Side-chain requirements of a minibinder against a ferric uptake regulation protein

A phenylalanine in a loop, with lysines nearby on either side, was the most distinctive residue of the site examined here. The target was the ferric uptake regulation protein of an unclassified member of candidate division Zixibacteria, and the binder was a helical minibinder of 82 residues. All structures and effects on binding were computed from a model's assessment of the interface, and none was measured.

Target sequence: MHKTLGTFAKYLKAQKLKFTKERGAVLQEMFLHRGHLEAEDLLYSLRRKKKGASRATVYRTLELLMDSGIVRKVDLGHGHSHYELVLDHPHHEHMVCVNCGKVLEFSDKKIEMALKRLCKKSRFEHTSHHFQVFGYCDKCRRTKTQEE

Starting binder sequence: RKRYTKEEIERKFEKMIKLFDEVYKKSKDRELLEELYSAIIFIMANLELGIFDDEDDDEEDEEEFQETFEMALDLLEELQNQ

Predicted structure:
Amino acid sequence: MHKTLGTFAKYLKAQKLKFTKERGAVLQEMFLHRGHLEAEDLLYSLRRKKKGASRATVYRTLELLMDSGIVRKVDLGHGHSHYELVLDHPHHEHMVCVNCGKVLEFSDKKIEMALKRLCKKSRFEHTSHHFQVFGYCDKCRRTKTQEE
Amino acid sequence: RKRYTKEEIERKFEKMIKLFDEVYKKSKDRELLEELYSAIIFIMANLELGIFDDEDDDEEDEEEFQETFEMALDLLEELQNQ
Repeated sequence: MHKTLGTFAKYLKAQKLKFTKERGAVLQEMFLHRGHLEAEDLLYSLRRKKKGASRATVYRTLELLMDSGIVRKVDLGHGHSHYELVLDHPHHEHMVCVNCGKVLEFSDKKIEMALKRLCKKSRFEHTSHHFQVFGYCDKCRRTKTQEE
Repeated sequence: RKRYTKEEIERKFEKMIKLFDEVYKKSKDRELLEELYSAIIFIMANLELGIFDDEDDDEEDEEEFQETFEMALDLLEELQNQ
């Protein structure tokens, strides 16, 4: 939390923008929901809690959070963008069931080291990464086998 | 209304964060916990921005900070007394 807030605050200062309570409310929801969120789910949650954030404020704040590098946009293959915190989560790679949409999150130190090695070998300075594995969860795998 | 110095705020805020972890585990008052968390986020971010570092800062911004800080202390006390 503290490091993420410091990064965002420094970015806002460089842009001559203020850390408002409305922007804080958006960020708070992301801290409380330790996964990936659609912007509309975030707006709904803030409205239910009567935090006063408009649709424009939510999307603008998400833009600022992405530009500062503390939030990333994740495409889970369903047409709606998802957002997650970068610094407060371990690297989260995703296994996505193409049948039911179940998402299994994972991280693996060997994969992380391989990515670092490949980037260094290519003289590529990486800032972030994510990848997705598409397939069938255990339930859907068993159902698929029976039908076929 | 009491106005806190930078040193008082830094000392009290450090204690507030430690106590927040304790009340978060014990309290069932989710609304009050989330209000305190919101205040903590606001306070921490504005301390990082250096609200006390520039003499030319907007007086209204510092007043909002002071009010939010006082509210956070009150919320913490209320949660501790539950």

The binder's second helix lay across target Phe19 and the neighbouring helices, while its third helix met target Lys18 and Lys21. Each trial made substitutions in the parent sequence, meaning the best binder found up to that point.

1. Leu49→Gln replaced a second-helix leucine that rested against target Ala9, Lys13 and Phe19, with a backbone hydrogen bond to Lys13. Versus the parent sequence, the variant was predicted to bind better, and it became the new parent. Glutamine kept the Ala9 and Lys13 contacts and added hydrogen bonds to the target backbone at Ala9, Leu17 and Phe19. Its amide probably satisfied main-chain groups that leucine could only cover.

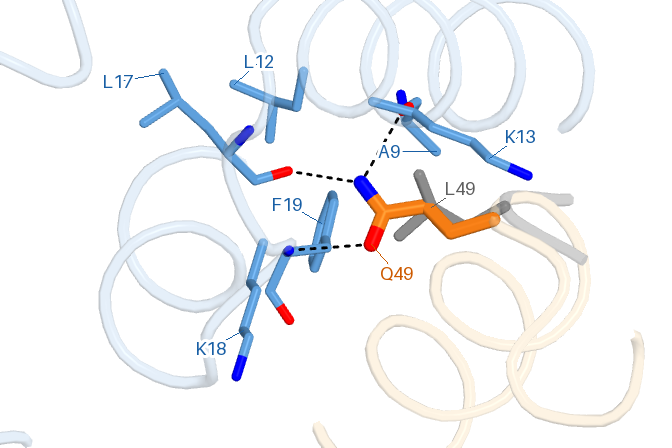
Leu49→Gln, with the old side chain in gray, the new one in orange, and target residues including Ala9, Lys13, Leu17 and Phe19 in blue. The close-ups each come from a single predicted structure, whose polar contacts are dashed; some don't hold up in repeat predictions, and the text doesn't count them.

2. Phe42→His exchanged the second-helix ring that lay against target Thr20 and Lys21. In simulations of the complex, this variant bound far less favorably than the parent sequence. No reliable pose emerged, but the smaller, more polar ring may have been a poor partner for the threonine methyl group and the lysine's hydrocarbon stem.

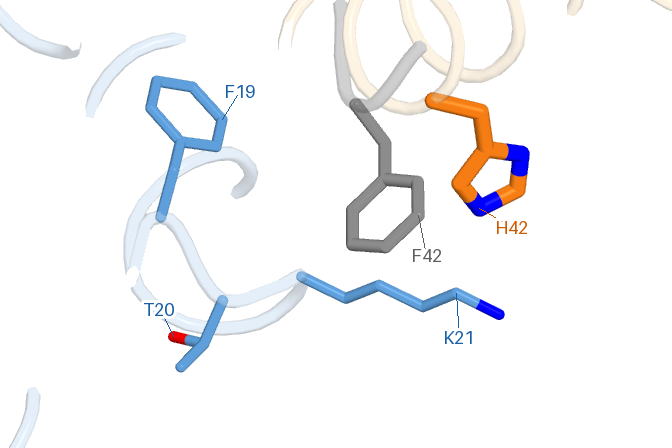
Phe42→His beside target Phe19, Thr20 and Lys21.

3. Ile41→Met/Ala45→Phe altered successive turns of the second helix. Both original residues touched target Leu5 and Phe19, and the isoleucine also reached Gln28 and Phe31. Against the target, the variant was predicted to perform far worse than the parent sequence. It could not be placed with confidence. Crowding by the new ring was plausible, although the methionine may also have contributed.

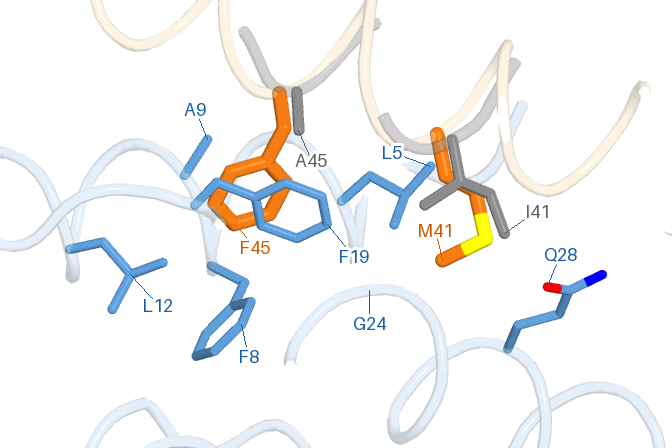
Ile41→Met/Ala45→Phe among target residues including Leu5, Phe19 and Gln28.

4. Glu35→Lys/Gln49→Ala changed a second-helix glutamate paired with target Lys51, along with the glutamine bonded to the target backbone. Relative to the parent sequence, predicted binding was much worse. The binding geometry remained uncertain. Repulsion between lysines, loss of the amide's hydrogen bonds, or both could have been responsible.

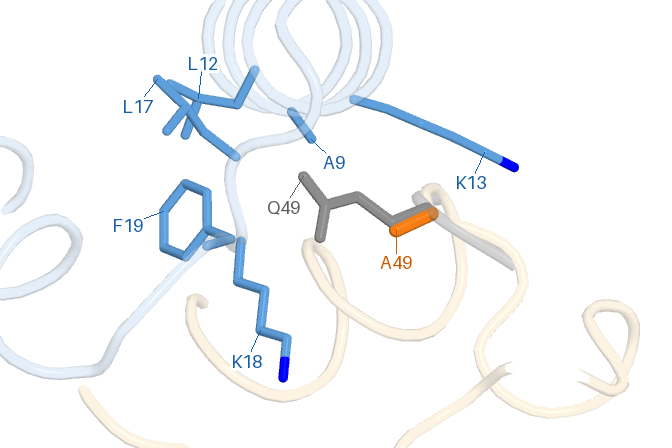
Gln49→Ala, overlaid on the earlier design's pose, near target Ala9, Lys13, Leu17 and Phe19.

5. Lys26→Tyr affected a first-helix residue with no persistent target contact. In the modelled complex, the variant bound about as favorably as the parent sequence, which was retained. Tyrosine likewise found no steady partner, suggesting that this position lay outside the interface.

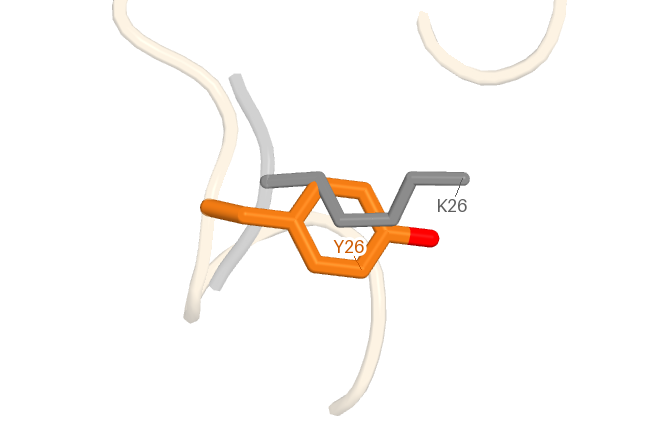
Lys26→Tyr, with no target residue near enough to be drawn.

6. Phe42→Met/Ala45→Arg replaced the ring against target Thr20 and Lys21 and the methyl group against target Leu5 and Phe19. The variant's computed performance fell far below that of the parent sequence. No dependable arrangement was obtained. Arginine may have been too large for the alanine's place, and methionine may have lacked the ring's flat surface, but these effects were not separated.

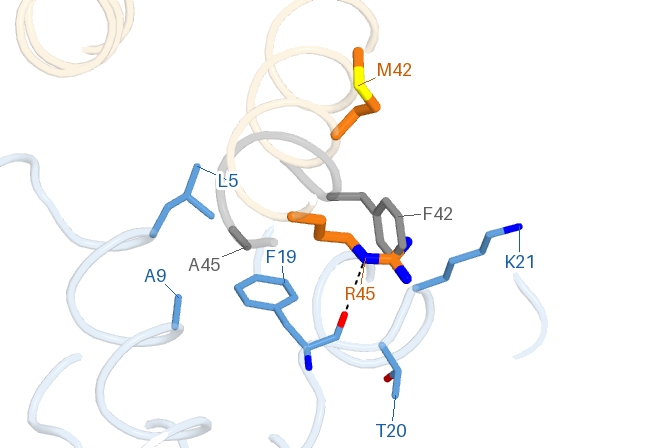
Phe42→Met/Ala45→Arg with target Leu5, Ala9, Phe19, Thr20 and Lys21.

7. Gln49→Trp/Glu64→Ala changed the backbone-bonding glutamine and a third-helix glutamate that leaned on target Lys21. Compared with the parent sequence, the variant was expected to bind far worse. Tryptophan preserved the contacts with target Ala9 and Lys13 and the bond to Leu17, but not the bonds to the Ala9 and Phe19 backbone. Binder Ala64 made no lasting contact, and Ile41 and Ala45 lost target Leu5, although binder Glu48 gained a hydrogen bond to target His2. The bulky indole may have shifted the helix, though neither substitution was tested alone.

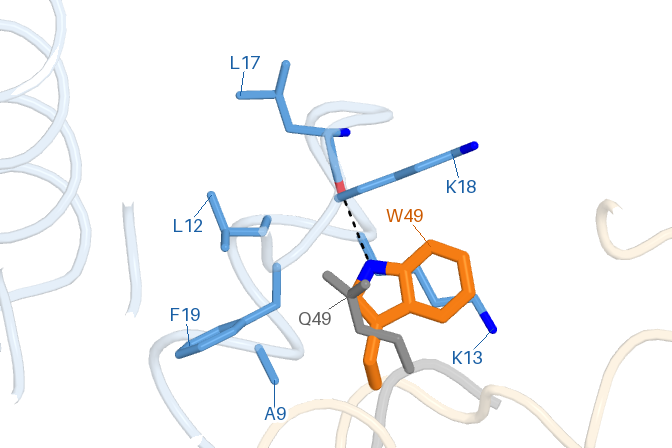
Gln49→Trp near target Ala9, Lys13, Leu17 and Phe19.

8. Phe42→Gln/Gln49→Glu exchanged the ring on target Thr20 and Lys21 and the amide bonded to target Ala9, Leu17 and Phe19. In simulations, the variant bound much less favorably than the parent sequence. Its contacts could not be assigned reliably. A charged glutamate cannot donate hydrogen bonds to backbone carbonyls, which may have compounded the loss of aromatic packing.

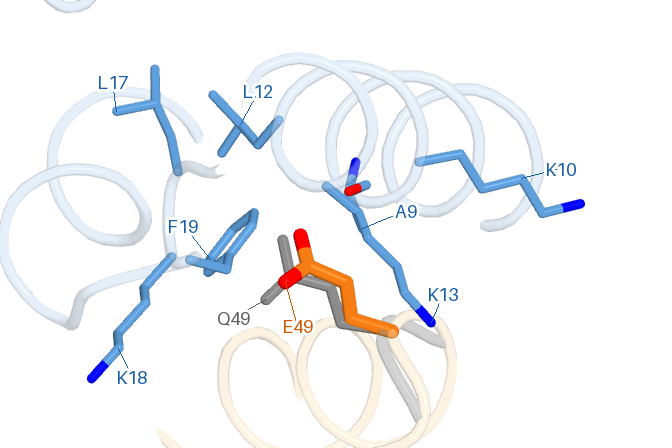
Gln49→Glu, superimposed on the earlier design's pose, with target Ala9, Lys13, Leu17 and Phe19.

9. Asp58→Pro replaced a binder loop residue that formed a salt bridge with target Lys18. The variant was predicted to perform on par with the parent sequence and was not carried forward. Proline made no regular target contact, so the bridge appeared to contribute little, as is common for ion pairs exposed to water.

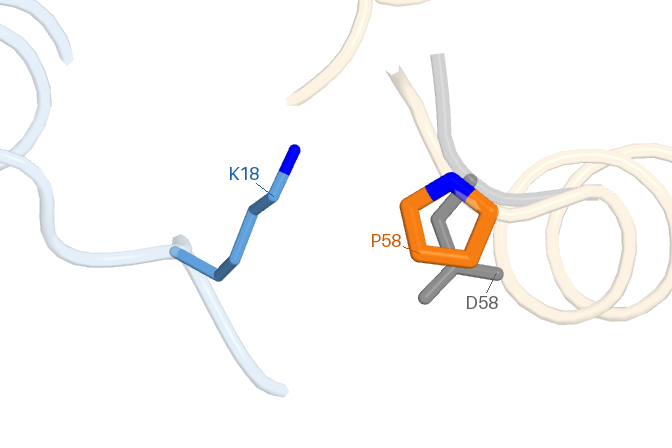
Asp58→Pro beside target Lys18.

10. Tyr37→Arg/Asn46→Ala altered two second-helix residues: a tyrosine covering target Met1, Gln28, Phe31 and Leu32, and an asparagine hydrogen-bonded to the backbone of target Phe19. Versus the parent sequence, modelled binding was far worse. Arginine touched only Met1, and alanine had no steady partner. Binder Ile41 also lost target Phe31, and binder Ala45 lost target Leu5. Reduced packing and the missing hydrogen bond were both plausible causes.

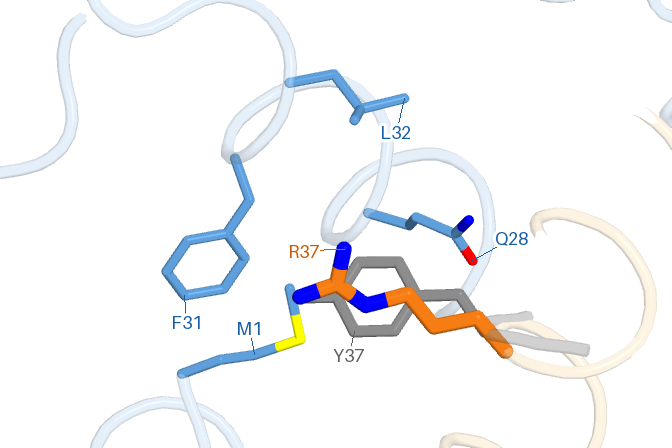
Tyr37→Arg with target Met1, Gln28, Phe31 and Leu32.

11. Ala45→Ile enlarged the side chain facing target Leu5 and Phe19. In the simulated complex, the variant bound far less favorably than the parent sequence. Although no trustworthy pose resulted, this trial isolated position 45. The helix probably approached the target too closely there to admit a branched side chain, consistent with the earlier phenylalanine and arginine variants.

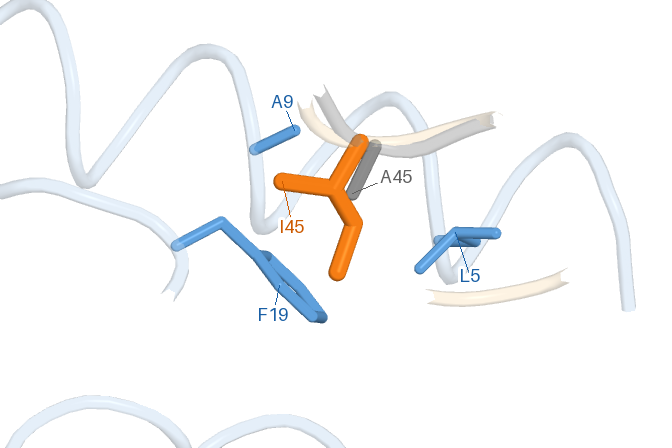
Ala45→Ile, placed on the earlier design's pose, facing target Leu5, Ala9 and Phe19.

12. Asp58→Tyr put an aromatic ring in place of the loop carboxylate paired with target Lys18. Predicted performance against the target was about level with the parent sequence, which stayed unchanged. Tyrosine did not engage the target consistently, again suggesting a dispensable salt bridge.

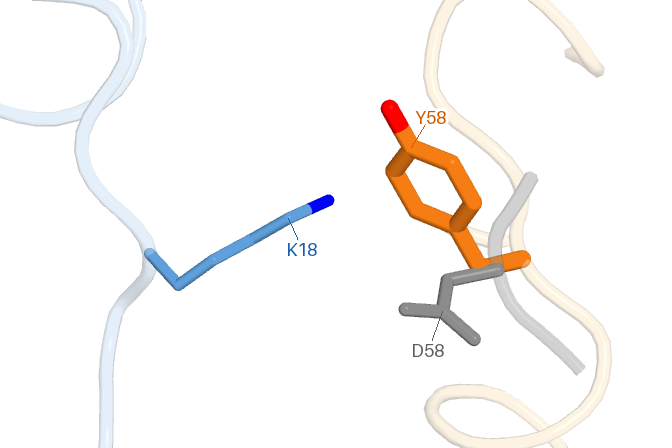
Asp58→Tyr beside target Lys18.

13. Tyr37→Gln/Ala45→Gly replaced the tyrosine on target Met1, Gln28, Phe31 and Leu32 and the alanine on target Leu5 and Phe19. Relative to the parent sequence, the variant was predicted to bind better, and both substitutions were carried forward. Binder Gln37 lay against target Gln28 and hydrogen-bonded to it, while Gly45 only grazed target Ala9 and Phe19. Binder Ile41 gained contact with target Gly24, as did binder Glu48 with target Ala9. The smaller residues may have let the helix settle closer, but neither could be credited individually.

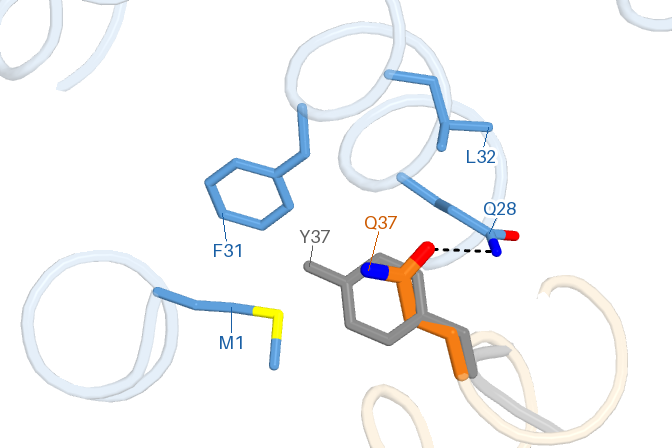
Tyr37→Gln with target Met1, Gln28, Phe31 and Leu32.

14. Phe42→Asp introduced a carboxylate where the ring met target Thr20 and Lys21. In simulations with the target, the variant bound far less favorably than the parent sequence. Aspartate formed a salt bridge with Lys21, while binder Thr68 no longer packed against that lysine. Charge pairing apparently could not replace a broad nonpolar surface, in keeping with the histidine result.

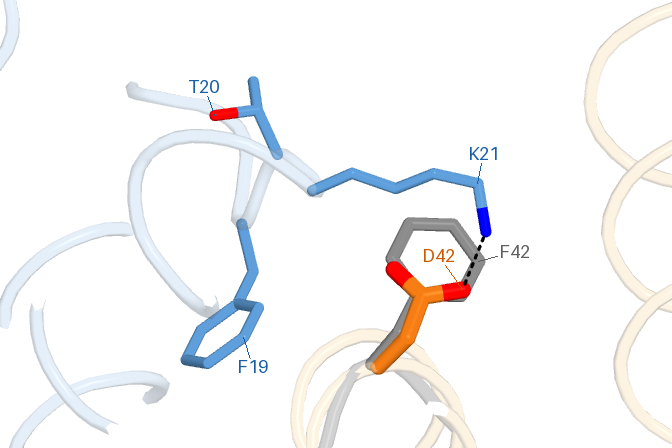
Phe42→Asp beside target Phe19, Thr20 and Lys21.

15. Met44→Glu changed a second-helix residue lying against target His2 and Leu5. The variant's computed performance roughly matched that of the parent sequence, and methionine was kept. Glutamate still touched Leu5 and hydrogen-bonded to His2, so a polar interaction may have offset the lost packing.

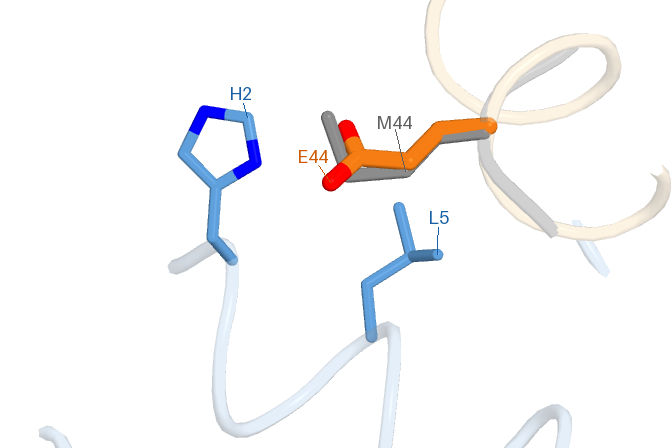
Met44→Glu with target His2 and Leu5.

16. Asp29→Asn neutralized a binder loop residue that had no stable target contact. Versus the parent sequence, the variant was predicted to bind about equally well, and it was not adopted. Asparagine was similarly unengaged, so the charge here probably mattered little.

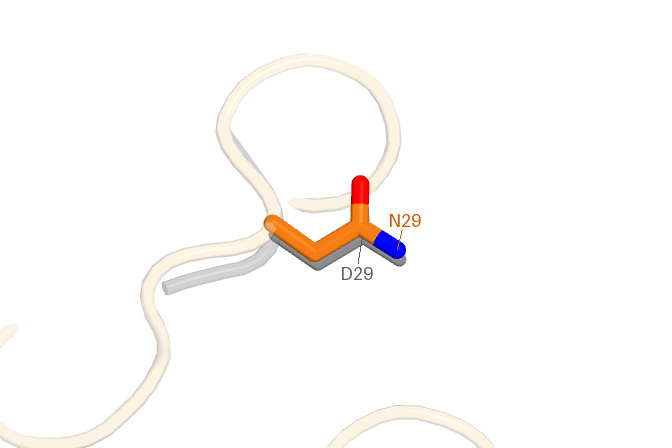
Asp29→Asn, with no target residue close enough to be shown.

The best design overall came from trial 13 and carried Tyr37→Gln/Ala45→Gly/Leu49→Gln. It was predicted to bind far better than the starting design, and its interface was modelled with confidence.

Final binder sequence: RKRYTKEEIERKFEKMIKLFDEVYKKSKDRELLEELQSAIIFIMGNLEQGIFDDEDDDEEDEEEFQETFEMALDLLEELQNQ

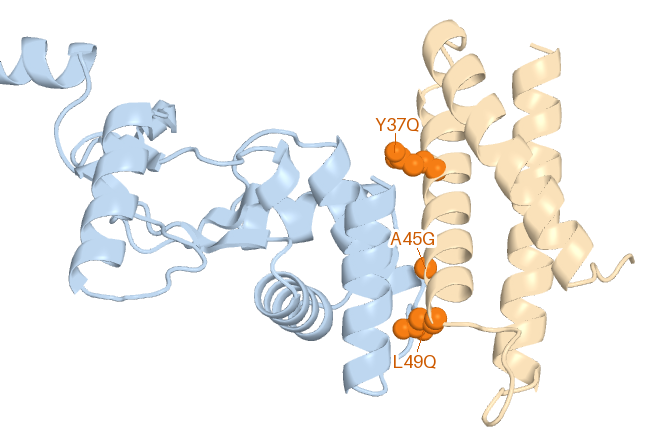
The whole final complex, with the target in pale blue, the binder in pale orange, and side chains differing from the start as orange spheres.

Taken together, the predictions favored a closely seated second helix with hydrogen bonds to the target's backbone. On the binder, Gln49 supplied a neutral amide for the main chain of target Ala9, Leu17 and Phe19, and Phe42 a nonpolar ring for target Thr20 and Lys21. Position 45 suited a very small residue, with glycine there and glutamine at 37 the best pairing tried. Binder Ile41 covered the surface from target Leu5 to Phe31, and binder Asn46 bonded to the backbone of target Phe19, although neither was varied alone. Around this core, the untested binder residues Glu34, Asp61 and Glu64 paired with target Lys49, Lys18 and Lys21, respectively.

Binder positions 26, 29, 44 and 58 tolerated the substitutions tried, without predicted gain. The predictions argued against bulk at 45 and against polar or charged replacements at 42, even when a salt bridge formed. Less directly, because those variants carried a second substitution, they also argued against giving up the amide at 49.